Side-chain requirements for a minibinder against a DUF5615 domain

A protein surface that combines nonpolar side chains, flexible charged ones and an exposed strand poses a mixed chemical problem: a partner must bury the first, accommodate the second and satisfy the backbone of the third. The target here, a DUF5615 domain-containing protein from Verrucomicrobiota, presented such a site to a 63-residue minibinder. All structures and binding effects below are computed estimates, and none was measured.

Target sequence: MIFLIDMNLPPAWREMLTFDDCSALHWSEVGRGNDSDLSIIEYARNHDCVIVTQDLDFGDILQYTGATKPSVIQIRLENNDPQQCRDAVTSLLRFVNNELAAGALVTISPRKHRVRVLPFPSSTKTNES

Starting binder: MEIEFKIEGRNATLYEIDKDTKMVKVESPDAKDPNPYYYIYLPDVKDLSLEEIIEIIKEVLKQ

Predicted complex (target, then binder):
Amino acid sequence: MIFLIDMNLPPAWREMLTFDDCSALHWSEVGRGNDSDLSIIEYARNHDCVIVTQDLDFGDILQYTGATKPSVIQIRLENNDPQQCRDAVTSLLRFVNNELAAGALVTISPRKHRVRVLPFPSSTKTNES
Amino acid sequence: MEIEFKIEGRNATLYEIDKDTKMVKVESPDAKDPNPYYYIYLPDVKDLSLEEIIEIIKEVLKQ
Repeated sequence: MIFLIDMNLPPAWREMLTFDDCSALHWSEVGRGNDSDLSIIEYARNHDCVIVTQDLDFGDILQYTGATKPSVIQIRLENNDPQQCRDAVTSLLRFVNNELAAGALVTISPRKHRVRVLPFPSSTKTNES
Repeated sequence: MEIEFKIEGRNATLYEIDKDTKMVKVESPDAKDPNPYYYIYLPDVKDLSLEEIIEIIKEVLKQ
């Protein structure tokens, strides 16, 4: 599994997410700091990466497009220092590796972690697909 | 070791990560729910009974 870490997370997350058979890239190694969310999504889809981000816009993009990939991990932690969150984050990722491989949005919060399977269902209020 | 139980109408499974640490999977009671699972990470719970762990999960789910 290859993680693609957003510019808004510390580069130390690259080392933290290099565990078991997993590898990680920080977006600064691949693209530019001002690249759009769509550029990051396109790269992740073409290279089978799981996006790791603190940005909430990726969920909206997945909802709008109805896409099954890429999988996204949303980080909603108050303290994102790997020294503080390594055990919790890596433990969760071992439990959800099959969902992430198949297509999921996983939201990591201080108390509970939400797993949503992709593609998201269409909104009943949406008049277009 | 896995322990299956119900909590407030939800199916749940407790998993041992290590001697001090557990993970709890809590299923949605509605099969049409697009969010079929929550996972709850419980560090430092070595000395807690299952009943005490269930009370913690109930508090977390009230959020």

The site comprised a helical face of the target, including Leu92 and Phe95, and a neighbouring stretch from Arg111 to Val117, mostly strand and rich in basic residues. Each variant was made from, and compared with, the best design so far, called the working design. All replacements were in the binder.

1. Y37Q replaced a tyrosine in the binder's fourth strand whose backbone hydrogen-bonded to target Val115. The variant was predicted to bind far more weakly than the working design. No reliable bound arrangement emerged, and since glutamine can make the same backbone bond, the contacts left the loss unexplained.

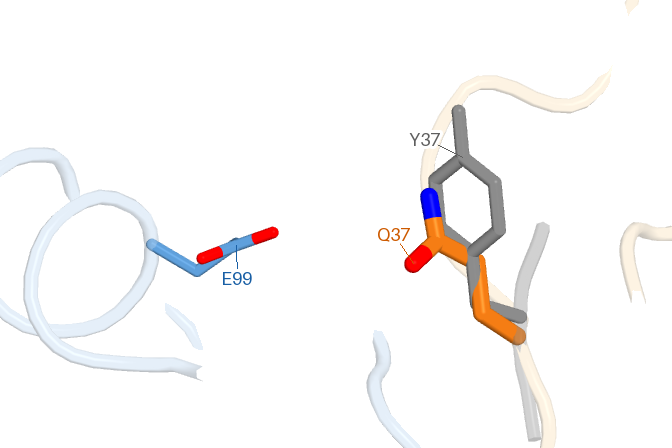
Y37Q overlaid on the earlier pose near target Glu99, with the old side chain gray, the new one orange and target residues blue. Each close-up shows one of several predicted models, with close polar atoms joined by dashes; the discussion ignores those that don't recur across predictions.

2. M23V altered a third-strand methionine that lay against Ser91, Leu92 and Phe95 of the target helix. Computed affinity was lowered, and the variant could not be placed with confidence. The short, branched valine probably lacked the reach to cover this patch.

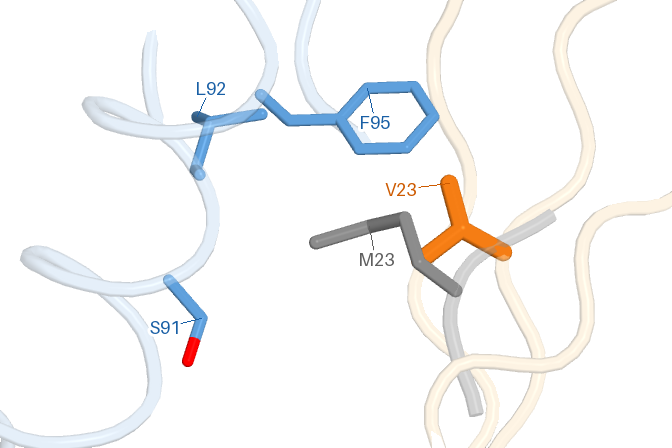
M23V beside target Ser91, Leu92 and Phe95.

3. N35D/Y41R changed a loop asparagine that grazed target Val115 and a fourth-strand tyrosine resting on target Ala88 and Ser91. This form performed worse in prediction than the working design. Both new residues made only glancing contacts. Binder Gln63 gained a hydrogen bond to target Arg111, but the backbone bond to Val115 disappeared, along with some helix packing. Either replacement could have loosened the strand.

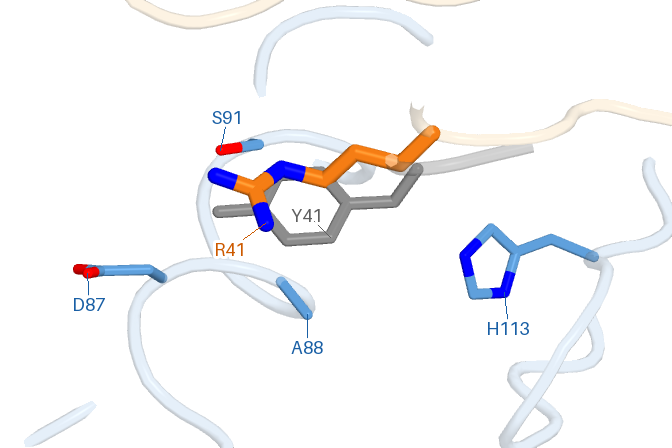
Y41R with target Asp87, Ala88, Ser91 and His113.

4. I17K/L61M replaced a second-strand isoleucine lying on target Phe95 and a helix leucine that brushed target Lys112. Weaker binding was predicted. Lys17 settled against target Ser91 instead, and binder Tyr41 left that serine. New backbone hydrogen bonds to target Arg111 and Lys112 apparently did not compensate, perhaps because Phe95 had lost nonpolar cover, although the replacements were not separated.

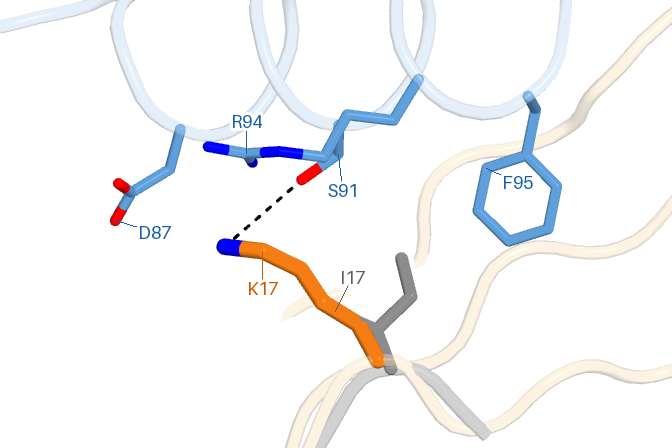
I17K with target Asp87, Ser91, Arg94 and Phe95.

5. Y39R replaced a fourth-strand tyrosine that contacted target Leu92, Phe95, Val96, His113 and Val115 and paired with the His113 backbone. Predicted affinity fell sharply, and no credible complex was obtained. Putting a charge in place of an aromatic ring in this largely nonpolar pocket was the likely cause.

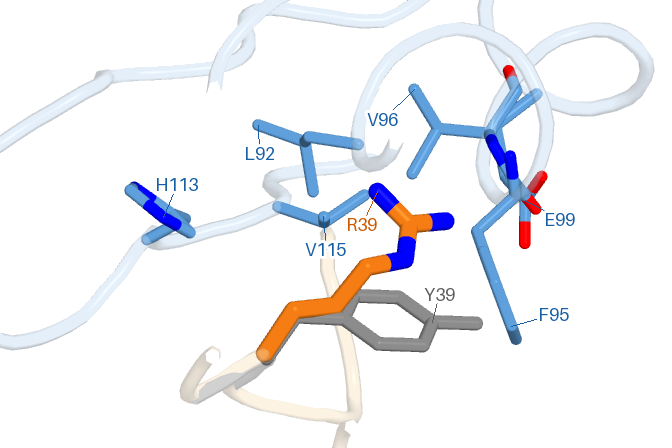
Y39R overlaid on the earlier pose, among target Leu92, Phe95, Val96, Glu99, His113 and Val115.

6. P36V changed a fourth-strand proline that scarcely reached target Val115. This form performed far better in the model and became the working design. Val36 lay against target Arg114 and Arg116, and binder Asn35 gained a backbone hydrogen bond to Val117, while Pro34 left target Pro121. Proline constrains the backbone and lacks an amide hydrogen, so its removal probably let the strand pairing extend.

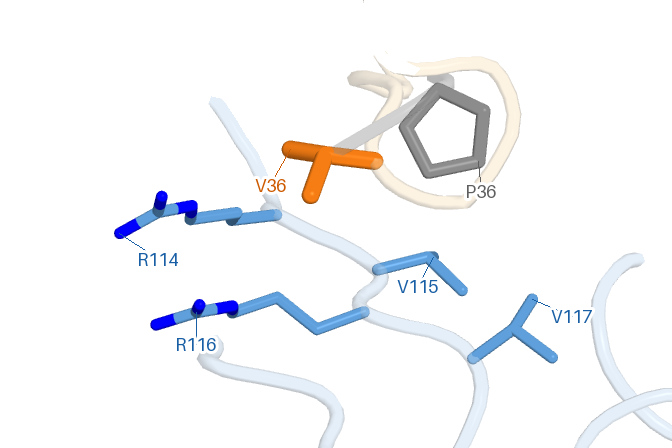
P36V beside target Arg114, Val115, Arg116 and Val117.

7. M23S/L61V replaced the methionine on the target helix and the leucine at the fringe of target Lys112. The variant was expected to bind much more weakly. Ser23 kept only a trace of contact with target Phe95, whereas Val61 remained as peripheral as the leucine. Taken with M23V, this suggested that position 23 needed a long nonpolar side chain.

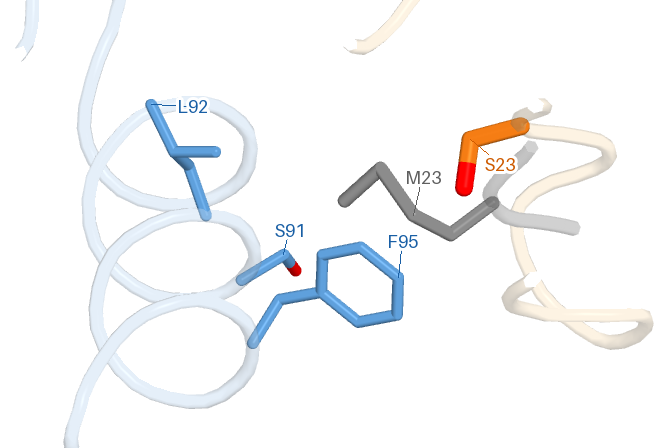
M23S facing target Ser91, Leu92 and Phe95.

8. E27I changed a third-strand glutamate with no consistent target contact. Modelled affinity was greatly lowered. Ile27 made no steady contact either, yet binder Tyr15 and Ile17 left target Phe95, Thr21 moved onto it, and Tyr37 lost its packing on target Glu99. The effect seemed indirect, possibly a shift in the binder's sheet.

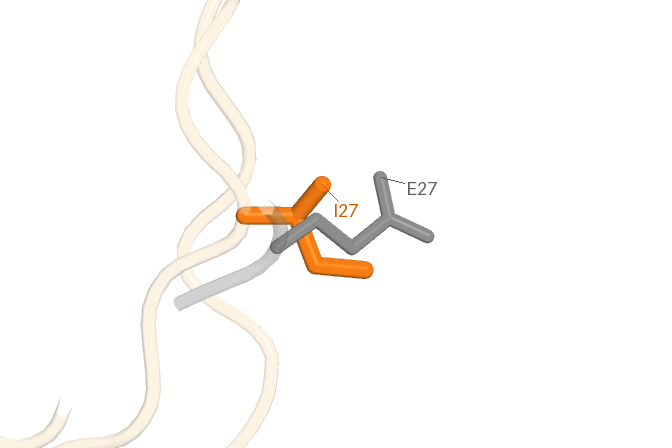
E27I, with no target residue close enough to be drawn.

9. Y15L/D33K replaced a second-strand tyrosine on target Phe95 and a loop aspartate just within reach of target Pro121. The pair performed worse in prediction. Leu15 lost touch with the target, and Lys33 sat near the like charge of target Arg116. Binder Glu16 and Asp18 met Phe95 in place of Tyr15 and Ile17. Poorer nonpolar cover and charge repulsion were both plausible causes.

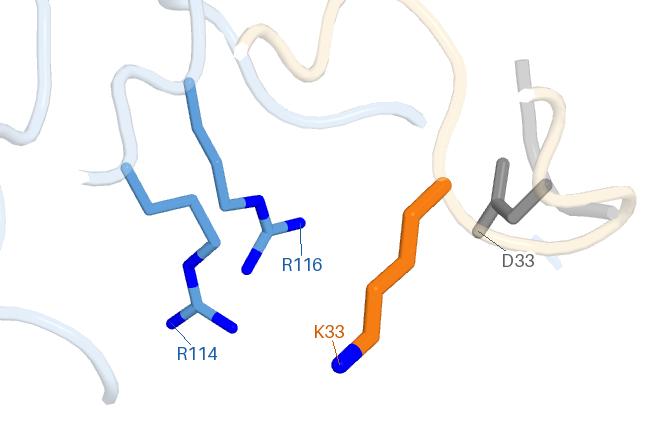
D33K near target Arg114 and Arg116, with the old binder overlaid on the new pose.

10. V60A/Q63S shortened a helix valine that pressed on target Arg111 and Lys112 and the terminal glutamine that skimmed them. Stronger binding was predicted, and both replacements were carried forward. Ala60 and Ser63 each lay against Arg111, and the backbone of binder Leu61 gained a hydrogen bond to Lys112. Smaller side chains may have let the helix end fit more closely, though neither could be credited alone.

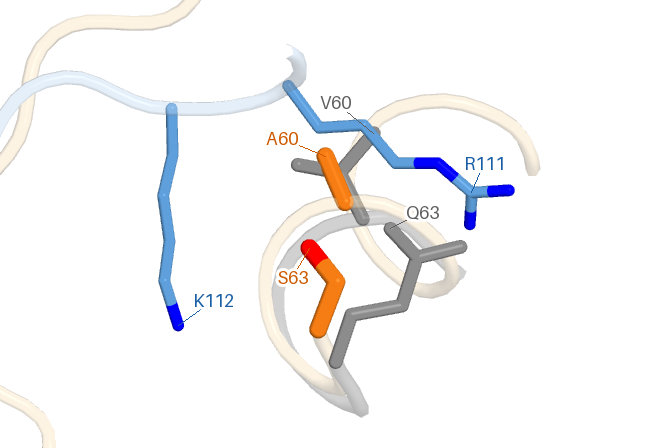
V60A/Q63S beside target Arg111 and Lys112.

11. I54V trimmed a helix isoleucine that had no lasting contact with the target. Computed affinity was essentially unchanged, and the working design stood. Val54 also stayed clear of the interface, and a new backbone hydrogen bond from binder Ser63 to target Lys112 brought no evident benefit.

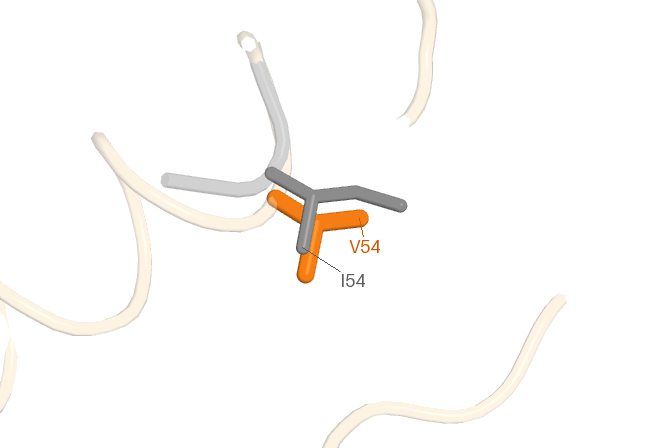
I54V, with no target residue near enough to show.

12. L14I/Y37A changed a second-strand leucine outside the interface and Tyr37, which in the working design hydrogen-bonded to target Glu99 and lay against Glu99 and Val115. The form performed on a par with the working design in the model and was not adopted. Ile14 remained out of contact, and Ala37 kept only the backbone bond to Val115, suggesting that the ring was dispensable.

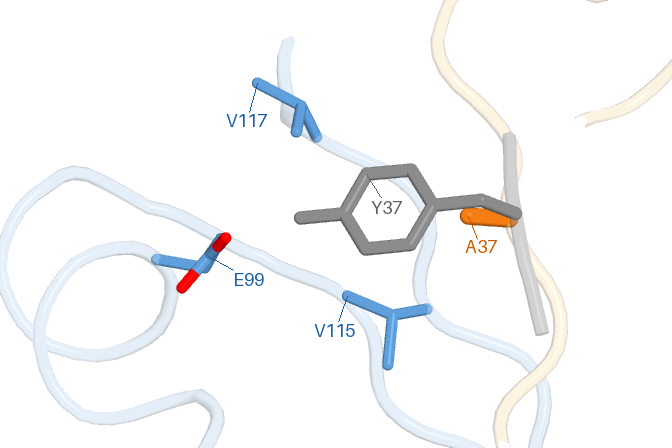
Y37A, from the double variant, with target Glu99, Val115 and Val117.

13. Y37A alone removed the same side-chain contacts with target Glu99 and Val115. Binding was again expected to match the working design, which was retained. The backbone bond persisted, so L14I had evidently not masked a loss. The result for Y37Q, obtained before P36V, therefore could not be read as a general need for tyrosine.

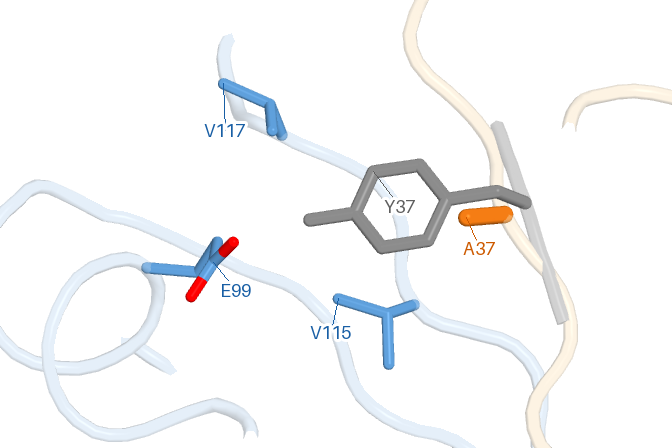
Y37A alone, with target Glu99, Val115 and Val117.

14. Y15W/K25M replaced the tyrosine on target Phe95 and a third-strand lysine with no steady target contact. Predicted affinity was neither raised nor lowered appreciably, and neither replacement was kept. Trp15 still lay on Phe95, while Met25 stayed off the target. Either aromatic ring seemed adequate at position 15.

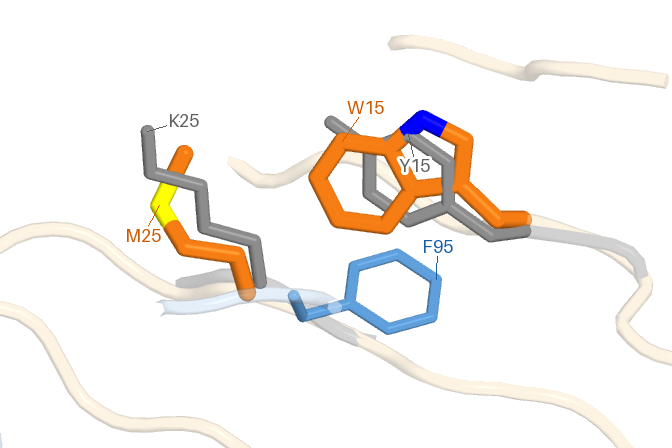
Y15W/K25M with target Phe95.

15. Y38F/Y41R changed two fourth-strand tyrosines, the first against target Lys112 and Arg114, the second against Asp87, Ala88 and Ser91. This form performed worse in the model. Phe38 preserved its contacts, but Arg41 traded helix packing for a backbone bond to target Arg111, and binder Met23 slipped off Ser91 and Leu92. As in variant 3, helix contact suffered, implicating Y41R without isolating it.

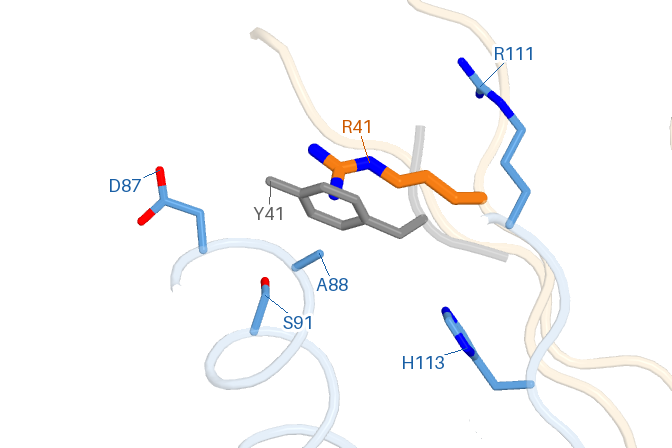
Y41R with target Asp87, Ala88, Ser91, Arg111 and His113.

16. D33E/E59D lengthened the loop aspartate, now salt-bridged to target Arg116, and shortened a helix glutamate that grazed target Arg111. Predicted binding was comparable, so the working design remained. Glu33 switched to target Arg114, and Asp59 formed a salt bridge with Arg111. Such exposed ion pairs probably gained little over solvation by water.

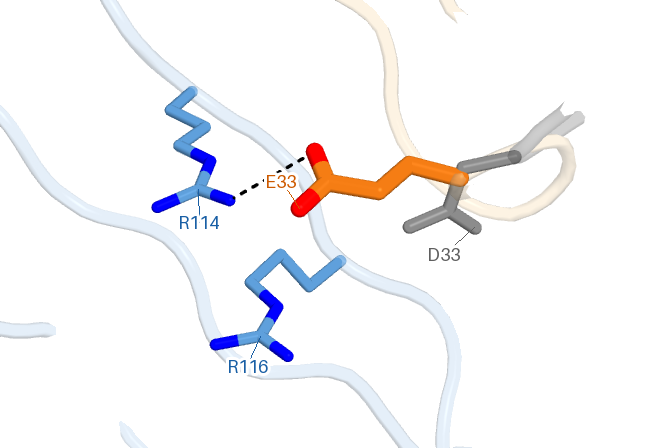
D33E beside target Arg114 and Arg116.

17. V36W enlarged the valine lying against target Arg114 and Arg116. Modelled affinity stayed about level, and the valine was retained. Trp36 contacted the same arginines, consistent with the earlier gain arising more from losing proline than from a particular side-chain shape.

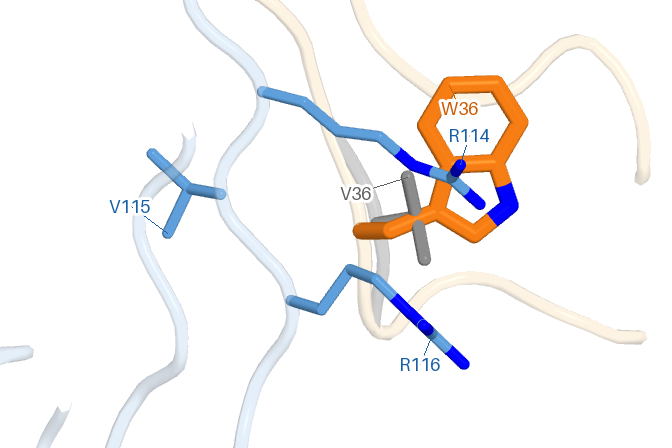
V36W with target Arg114, Val115 and Arg116.

18. A60P replaced the helix alanine resting on target Arg111. The form performed worse in prediction. Pro60 kept that contact and made a backbone hydrogen bond to target Lys112, but binder Leu61 lost its own, and Tyr41 left target Asp87. Proline may have distorted the end of the helix.

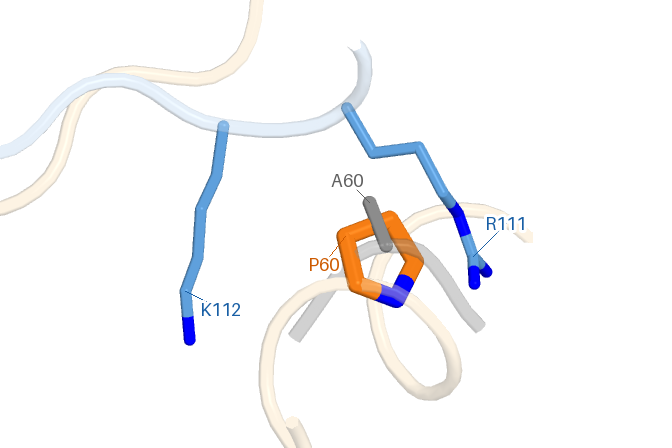
A60P beside target Arg111 and Lys112.

The best design overall was variant 10, carrying P36V/V60A/Q63S. It was predicted to bind far better than the starting binder, with a confidently modelled interface.

Final binder: MEIEFKIEGRNATLYEIDKDTKMVKVESPDAKDPNVYYYIYLPDVKDLSLEEIIEIIKEALKS

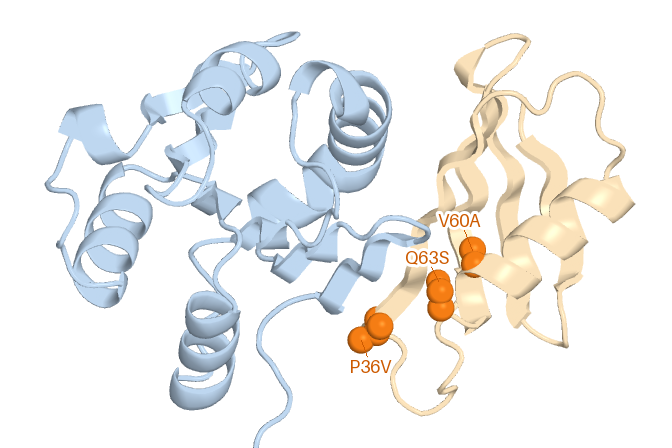
The final complex, with the target pale blue, the binder pale orange and side chains differing from the start as orange spheres.

The predictions favored a binder that paired with the target strand while covering the adjacent helix. Binder positions 35, 37 and 39 supplied backbone bonds to target Val117, Val115 and His113. Position 36 accepted valine or tryptophan, and position 37, in the improved design, tyrosine or alanine. Cover for the helix around target Phe95 came from an aromatic residue at 15, nonpolar Ile17, the long Met23 and the rings of Tyr39 and Tyr41. Along the target's basic stretch, the models favored an acidic residue at 33, an aromatic at 38 and small residues at 60 and 63, taken together.

The predictions argued against proline at 36 or 60, shorter side chains at 23, arginine at 39 and isoleucine in place of Glu27, despite its lack of target contact. On the weaker evidence of paired replacements, they also disfavored positive charge at 17, 33 and 41. Additional peripheral hydrogen bonds or salt bridges did not by themselves ensure a predicted gain.